Designing a minibinder against an ArsR/SmtB family transcription factor

The starting design is an 88-residue minibinder with two helices joined by a long loop, and both helices lie against a helical surface of the target, an ArsR/SmtB family transcription factor from Paracoccaceae. All structures and outcomes here are computed rather than measured, so each statement about binding is a prediction.

Target sequence: MSHQHDTVFRSLSDPTRRAIFERLCLDGAQNVLALTEHAGISQPAVSKHLAVLKQAGLVSGRQEGRQTRYVANVEALAPLVDWTRTMSRFWDAKLDDLDDLLKRMDQ

Starting binder: MNKEKKKKIKKRLRTLKEQFQLFFFILSLLMSSSSSSSSSDDDDDDDDTTTTSYFDTSSAYVIAERDMNRLDKLEDKLDKIEAKEEKS

Predicted structure:
Amino acid sequence: MSHQHDTVFRSLSDPTRRAIFERLCLDGAQNVLALTEHAGISQPAVSKHLAVLKQAGLVSGRQEGRQTRYVANVEALAPLVDWTRTMSRFWDAKLDDLDDLLKRMDQ
Amino acid sequence: MNKEKKKKIKKRLRTLKEQFQLFFFILSLLMSSSSSSSSSDDDDDDDDTTTTSYFDTSSAYVIAERDMNRLDKLEDKLDKIEAKEEKS
């Protein structure tokens, strides 16, 4: 499991940033103004989220005239696929710990 | 029992739920982008030369869904424990 996979995963850990990425995946290329309409945050904040996604390789910018259109790179998620089997075992252990804690509290 | 321990457990449950949601989000995007044509054959025979060198998103989704159900049950257990302590 490489450090790059962790970087992609962390870039999508913010719920607002995930929503922006999802919009690009579902609705196609969009500029910052269009993404801001439904983001619930300011346009500068949307731009910061896009920069994070772009730095992680999840989004590309394409200059069209005076505007930049952003496009999702869903293929950048493909390396996380193998990682999910490892995470499943990690999650099982966490759930077992919580189950044990709750059993002790309930007696 | 211990209010501090209950608060810690709730925080851990919330953190896990956020991780599962991110995992489901990633899987749903990969599954929707890979729905292409194909299915041109199949059938009959045995063989399961199932080449699994690529990722099997459906299996990962089923495992994650099972774990989410476990999380929901743990949340219910905590709620019941809290209700008992309040009524004692």
């Amino acid at each position: 499991m490489s450090h790059q996979h962790d970087t992609v995963f962390r870039s999508l850990s913010d719920p607002t940033r995930r929503a922006i990425f999802e919009r690009l995946c579902l609705d196609g290329a969009q500029n910052v103004l269009a993404l801001t309409e439904h983001a619930g945050i300011s346009q500068p904040a949307v731009s910061k989220h896009l920069a994070v996604l772009k730095q992680a390789g999840l989004v590309s910018g394409r200059q069209e005239g005076r505007q930049t259109r952003y496009v999702a790179n869903v293929e950048a998620l493909a390396p996380l696929v193998d990682w999910t089997r490892t995470m499943s075992r990690f999650w099982d252990a966490k759930l077992d710990d919580l189950d044990d804690l709750l059993k002790r509290m309930d007696q | 029992m211990n209010k501090e321990k209950k608060k810690k457990i709730k925080k851990r449950l919330r953190t896990l739920k956020e991780q599962f949601q991110l995992f489901f989000f990633i899987l749903s995007l990969l599954m929707s982008s890979s729905s292409s044509s194909s299915s041109s054959d199949d059938d009959d025979d045995d063989d399961d030369t199932t080449t699994t060198s690529y990722f099997d998103t459906s299996s990962a989704y089923v495992i994650a869904e099972r774990d989410m159900n476990r999380l929901d049950k743990l949340e219910d257990k905590l709620d019941k424990i809290e209700a008992k302590e309040e009524k004692s």

The binder's first helix runs from the target's Met105 past Trp91 to a largely hydrophobic patch around Phe9, Phe21 and Leu77. Its second helix lays leucines against the target's Leu95 and Leu102, with arginines and lysines meeting a row of target aspartates. Each step is compared with the reference, meaning the best design so far. Substitutions are always in the binder.

1. Predicted binding verdict for F55N: steady. The binder's Phe55, on the second helix, rests against the target's Val81, whereas the smaller, polar asparagine finds no lasting partner. That ring contact appears dispensable, perhaps helped by small shifts along the first helix. The starting design remains the reference.

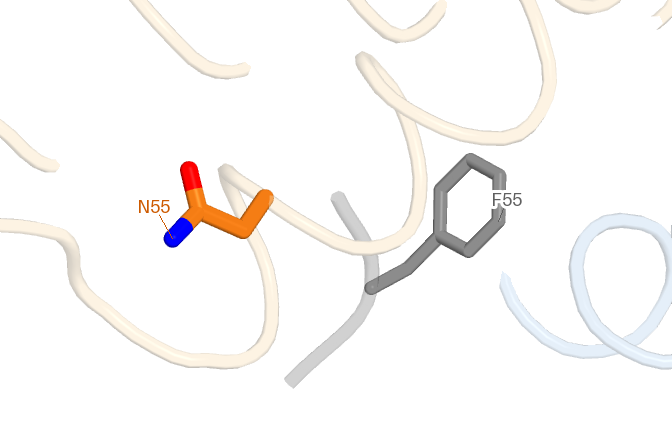
F55N with the old binder laid onto the new pose, the old side chain gray and the new one orange; target residues would be blue, but none is near enough to draw. Here and below, any dashes link polar atoms that lie close in one sampled model; a bond that most other predictions lack is treated as absent in the text.

2. Predicted binding after L22N is worse than that of the reference. Leu22, on the first helix, nestles among the target's Phe9, Leu12 and Arg18. The model cannot place the variant reliably, so its contacts are unknown, but a polar amide is probably a poor match for this greasy spot. Leu22 stays.

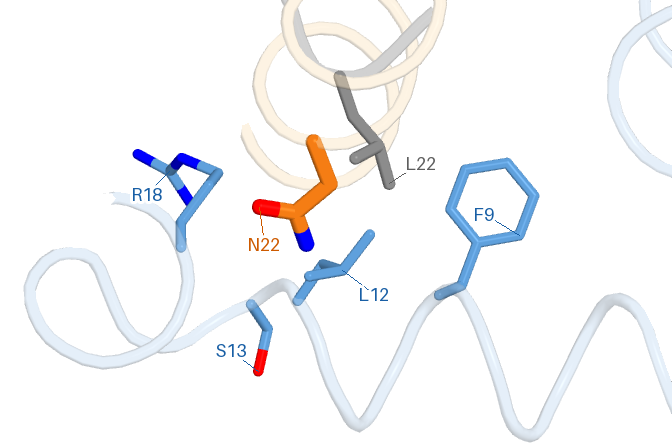
L22N beside the target's Phe9, Leu12, Ser13 and Arg18.

3. If I26D is introduced, binding is expected to weaken. One turn further along, the binder's Ile26 sits against the target's Phe9, Leu77 and Leu80. This variant also lacks a trustworthy pose. Burying a carboxylate among those side chains would cost it its water with no compensating charge, a likely reason for the loss. Ile26 stays.

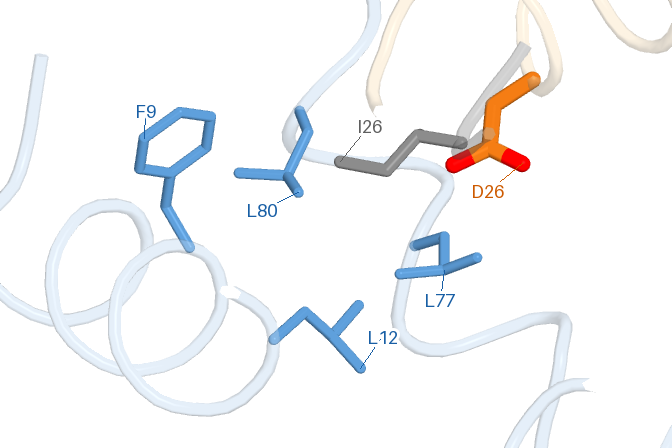
I26D laid onto the earlier design's pose, with the target's Phe9, Leu12, Leu77 and Leu80.

4. By the model's reckoning, the D67H variant is a stronger binder than the reference. Asp67, on the second helix, touches the target's Leu95 but puts a negative charge near its Asp92. Histidine instead hydrogen-bonds to Asp92 and the backbone of Ser88, and adds contact with the target's Trp91. Trading repulsion for hydrogen bonds plausibly explains the gain. This becomes the reference.

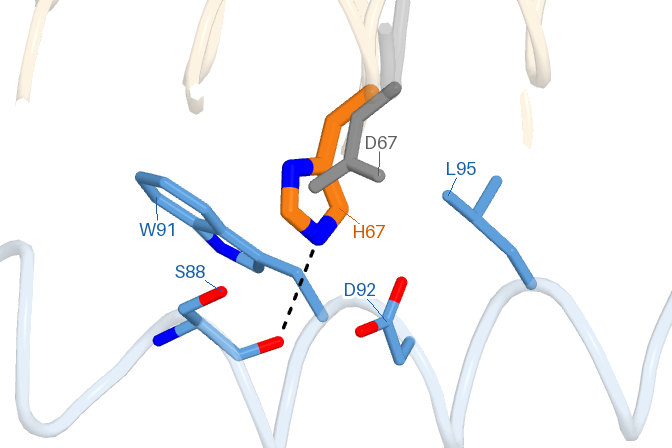
D67H among the target's Ser88, Trp91, Asp92 and Leu95.

5. The predicted verdict on K77M is no real change. The binder's Lys77 forms a salt bridge with the target's Asp99, while methionine leans on the target's Leu102 and Lys103. The new packing seems to offset the lost charge pair, and the substitution is not kept.

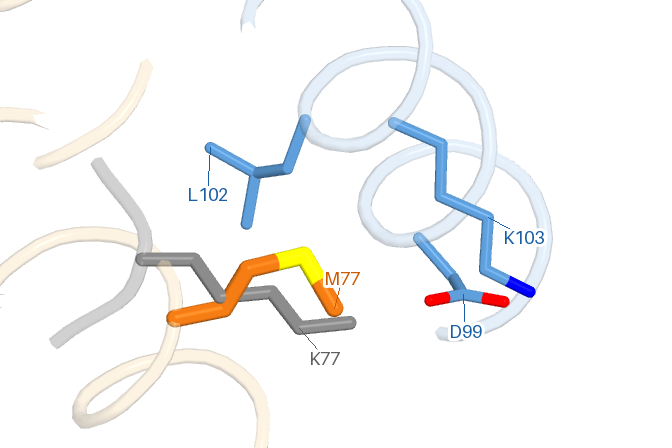
K77M near the target's Asp99, Leu102 and Lys103.

6. After L71M, modelled binding is worse than the reference's. The binder's Leu71 only grazes the target's Leu95, and methionine meets it more fully, while the binder's Leu16 loses touch with the target's Lys94. These contacts do not clearly explain the decline. Leu71 stays.

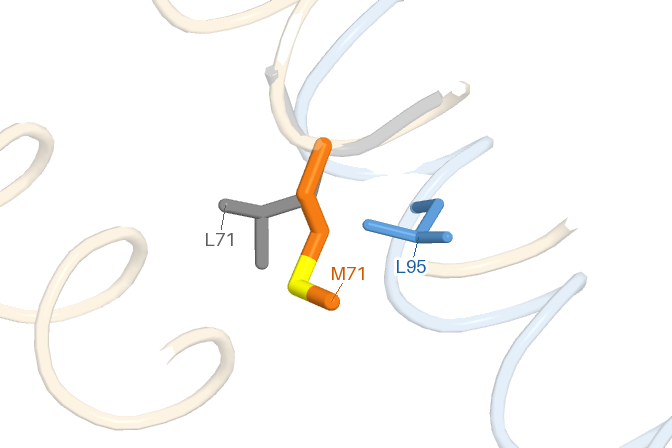
L71M next to the target's Leu95.

7. With I26L introduced, binding is predicted to stay about the same. Leucine keeps isoleucine's contacts with the target's Leu12, Leu77 and Leu80, though not with Phe9. Together with step 3, this suggests that hydrophobic character matters more here than exact branching. The reference keeps Ile26.

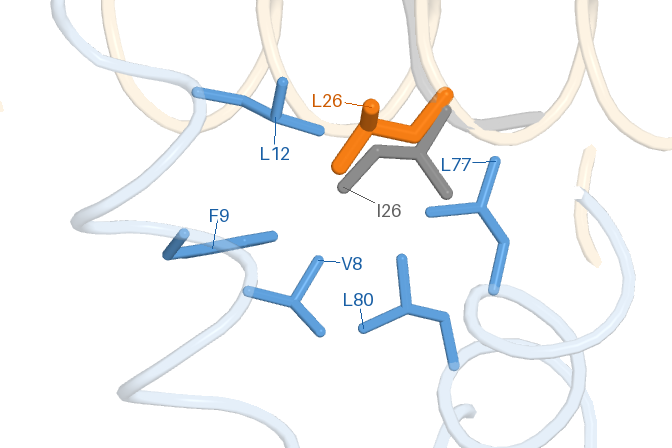
I26L with the target's Val8, Phe9, Leu12, Leu77 and Leu80.

8. The model rates the variant combining K6I, S36R and K77M as about as good a binder as the reference. Ile6 only brushes the target's Met105, which Lys6 lies against, and the binder's loop position 36 has no stable partner before or after. Met77 repeats the exchange seen in step 5. None is carried forward.

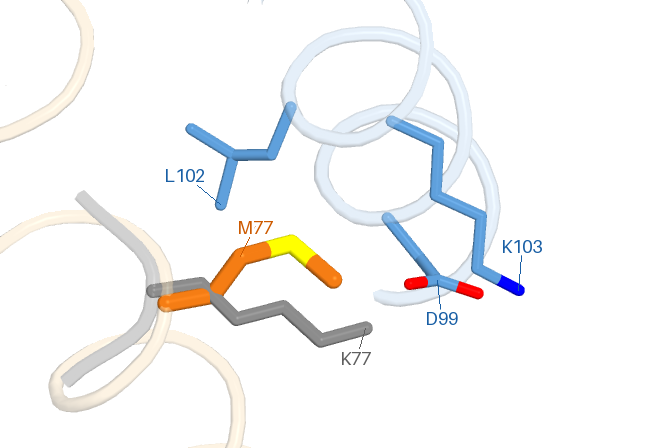
K77M with the target's Asp99, Leu102 and Lys103.

9. Predicted binding verdict for I9V: steady. The binder's Ile9, early in the first helix, reaches the target's Leu98, Leu101, Leu102 and Met105, while the shorter valine reaches only Leu101. This end of the interface apparently tolerates some lost packing. Ile9 stays.

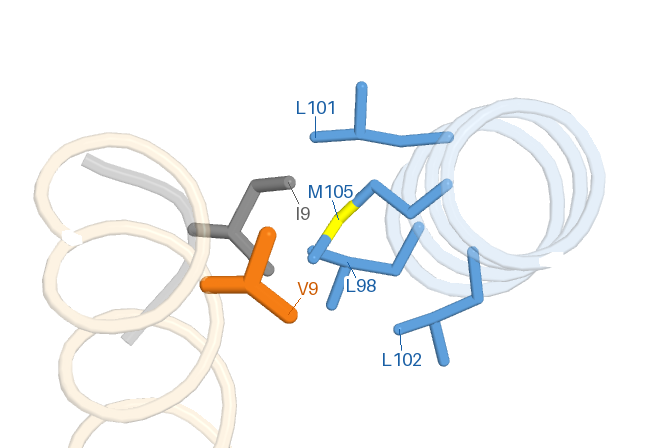
I9V facing the target's Leu98, Leu101, Leu102 and Met105.

10. Predicted binding after F23L, L30Y and D56N together is far better than that of the reference. On the first helix, Leu23 keeps phenylalanine's contacts with the target's Phe9 and Trp91, exchanging Leu80 and Thr84 for Trp83. Tyr30 extends leucine's coverage of the target's Leu77 and Ala78 to Val74 and Val81. On the second helix, Asn56 escapes a like-charge encounter with the target's Asp82 and swaps a salt bridge to Arg85 for a hydrogen bond. The binder's Ser59, Ala60 and Ile63 also join the interface, although some first-helix contacts lapse. Broader packing and less repulsion could both contribute, but no substitution can be credited alone. All three enter the new reference.

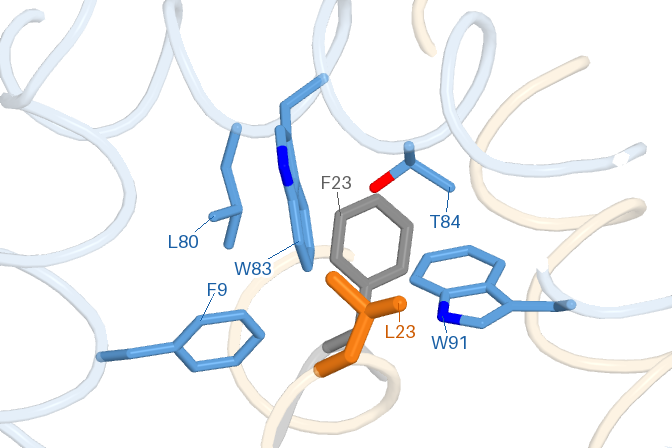
F23L among the target's Phe9, Leu80, Trp83, Thr84 and Trp91.

11. If K6L, N56D and R70V are introduced, binding is expected to weaken. Leu6 meets the target's Met105 more closely than lysine does, but Asp56 loses the hydrogen bond to its Arg85. On the second helix, Val70 retains contact with the target's Leu95 while giving up arginine's salt bridges to Asp92 and Asp96, and the binder's His67 loses its bond to the target's Ser88. The lost polar contacts are plausible causes, though this step cannot separate them. The set is dropped.

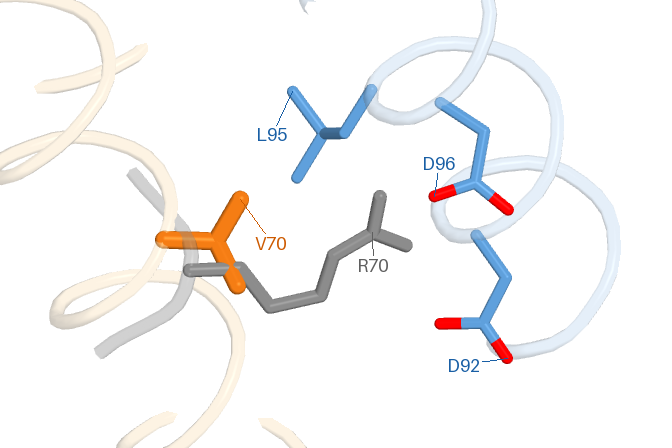
R70V opposite the target's Asp92, Leu95 and Asp96.

12. By the model's reckoning, the R70N variant is a weaker binder than the reference. Short, neutral asparagine makes no salt bridge to the target's Asp92 or Asp96 and scarcely reaches Leu95. The binder's His67 again lets go of the target's Ser88, suggesting that Arg70 helps hold this region in place. Arg70 stays.

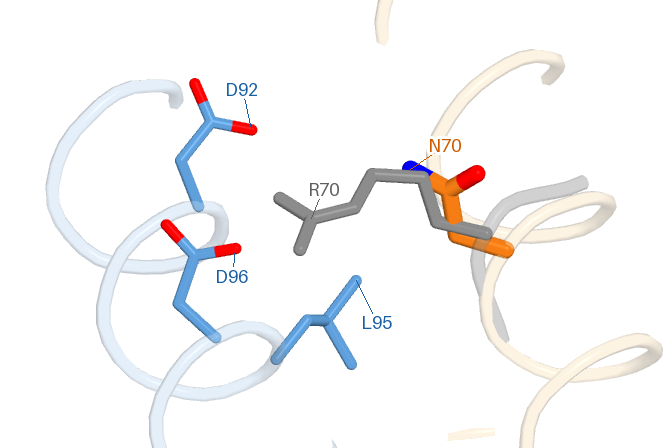
R70N with the target's Asp92, Leu95 and Asp96.

13. The predicted verdict on L27Q, L29K and I81M together is much weaker binding. Gln27 still touches the target's Val81, as leucine does. Lys29 gains a salt bridge with the target's Glu22 but abandons Phe21 and Cys25. Near the second helix's end, Met81 keeps the target's Met105 and Asp106 but loses Leu102. The new charge pair may be poor compensation for lost hydrophobic packing, though blame cannot be assigned individually. None is kept.

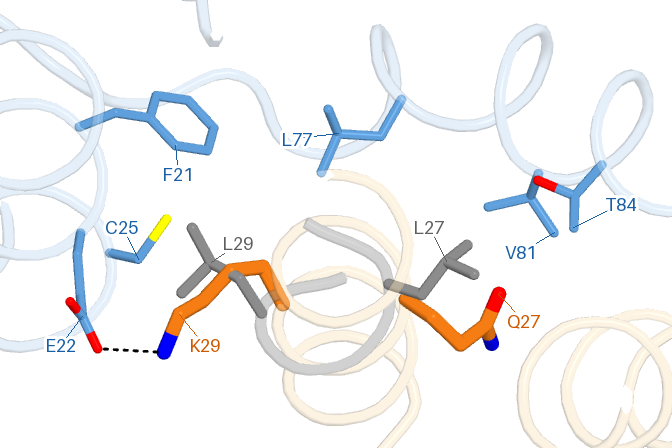
L29K and L27Q with the target's Phe21, Glu22, Cys25, Leu77, Val81 and Thr84.

14. After F20L, modelled binding is better than the reference's. Both side chains at this first-helix position rest against the target's Trp91. With leucine, however, the binder's Gln19 hydrogen-bonds to that tryptophan and its Leu13 regains the target's Leu98. The smaller side chain may let the helix settle more comfortably. This becomes the reference.

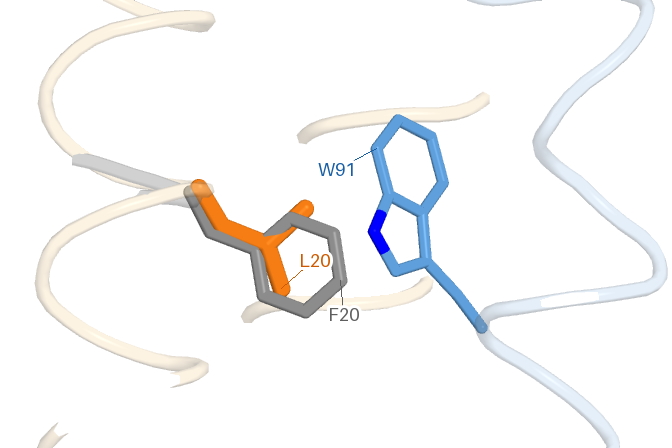
F20L against the target's Trp91.

15. With L13I, Q19M and S36R introduced, binding is predicted to weaken greatly. Ile13 makes only glancing contact with the target's Leu98, where leucine sits snugly. Met19 replaces the hydrogen bond to the target's Trp91 with nonpolar contact, and the binder's Leu23 loses both Trp83 and Trp91 of the target. Arg36, at a previously unengaged loop position, reaches the target's Leu26 and the backbone of Cys25. Disturbance around the tryptophans may outweigh that addition, but the effects are entangled. The set is dropped.

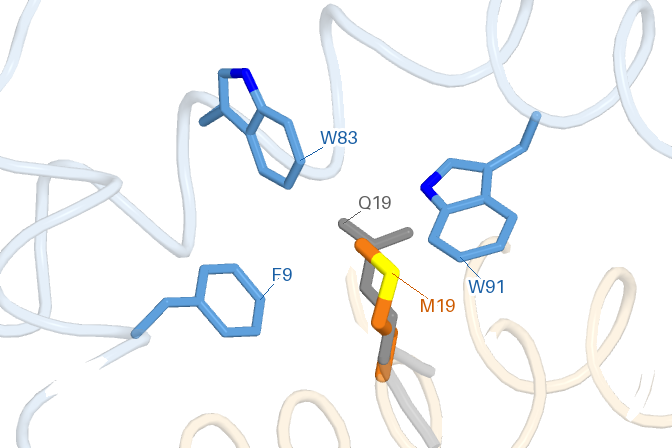
Q19M near the target's Phe9, Trp83 and Trp91.

16. The model rates the R70K variant a weaker binder than the reference. Lysine preserves the salt bridge to the target's Asp92 and the contact with Leu95, but misses Asp96. Valine and asparagine miss it too, so arginine's long, broad charged group probably matters for spanning these aspartates. Arg70 stays.

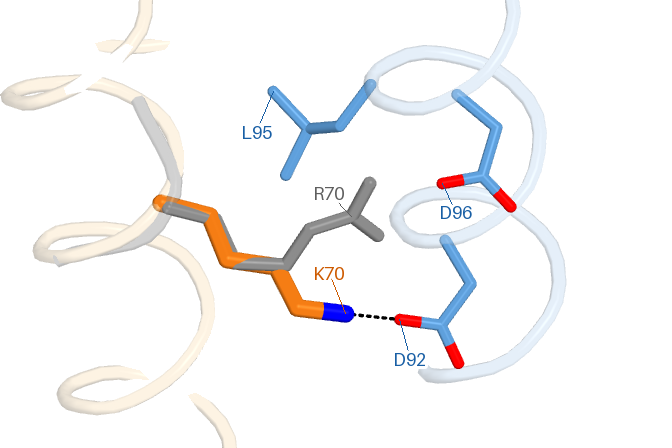
R70K beside the target's Asp92, Leu95 and Asp96.

The best design overall is the one from step 14, carrying F20L, F23L, L30Y, D56N and D67H. It is predicted to bind far better than the starting design, with a confidently modelled interface.

Final binder: MNKEKKKKIKKRLRTLKEQLQLLFFILSLYMSSSSSSSSSDDDDDDDDTTTTSYFNTSSAYVIAERHMNRLDKLEDKLDKIEAKEEKS

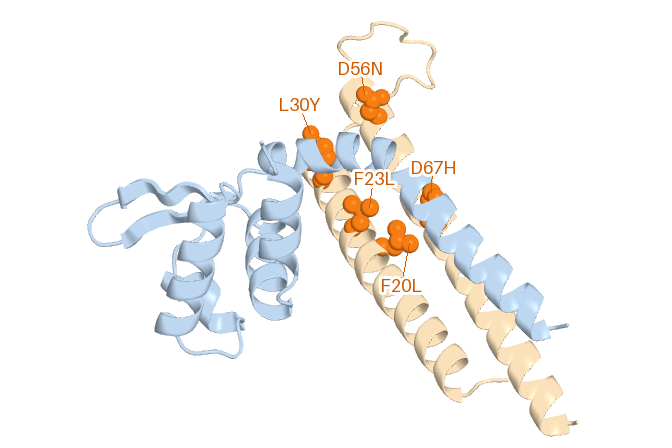
The whole final complex, with the target pale blue, the binder pale orange and side chains that differ from the start as orange spheres.

For this target, the predictions favor hydrophobic side chains at binder positions 22 and 26, against the patch around the target's Phe9 and Leu12; asparagine at 22 and aspartate at 26 are best avoided. Beside the target's Trp91, they prefer leucine to phenylalanine at 20. Leu23, Tyr30 and Asn56 in the binder are favored as a group, and its Leu13, Gln19, Leu27, Leu29 and Ile81 look worth preserving, on evidence from combined substitutions only.

Along the target's acidic stretch, the predictions favor histidine over aspartate at binder position 67, and arginine at 70 to reach the target's Asp92 and Asp96, where even lysine falls short. They also prefer leucine to methionine at binder position 71, while positions 9, 55 and 77 tolerate the changes tried.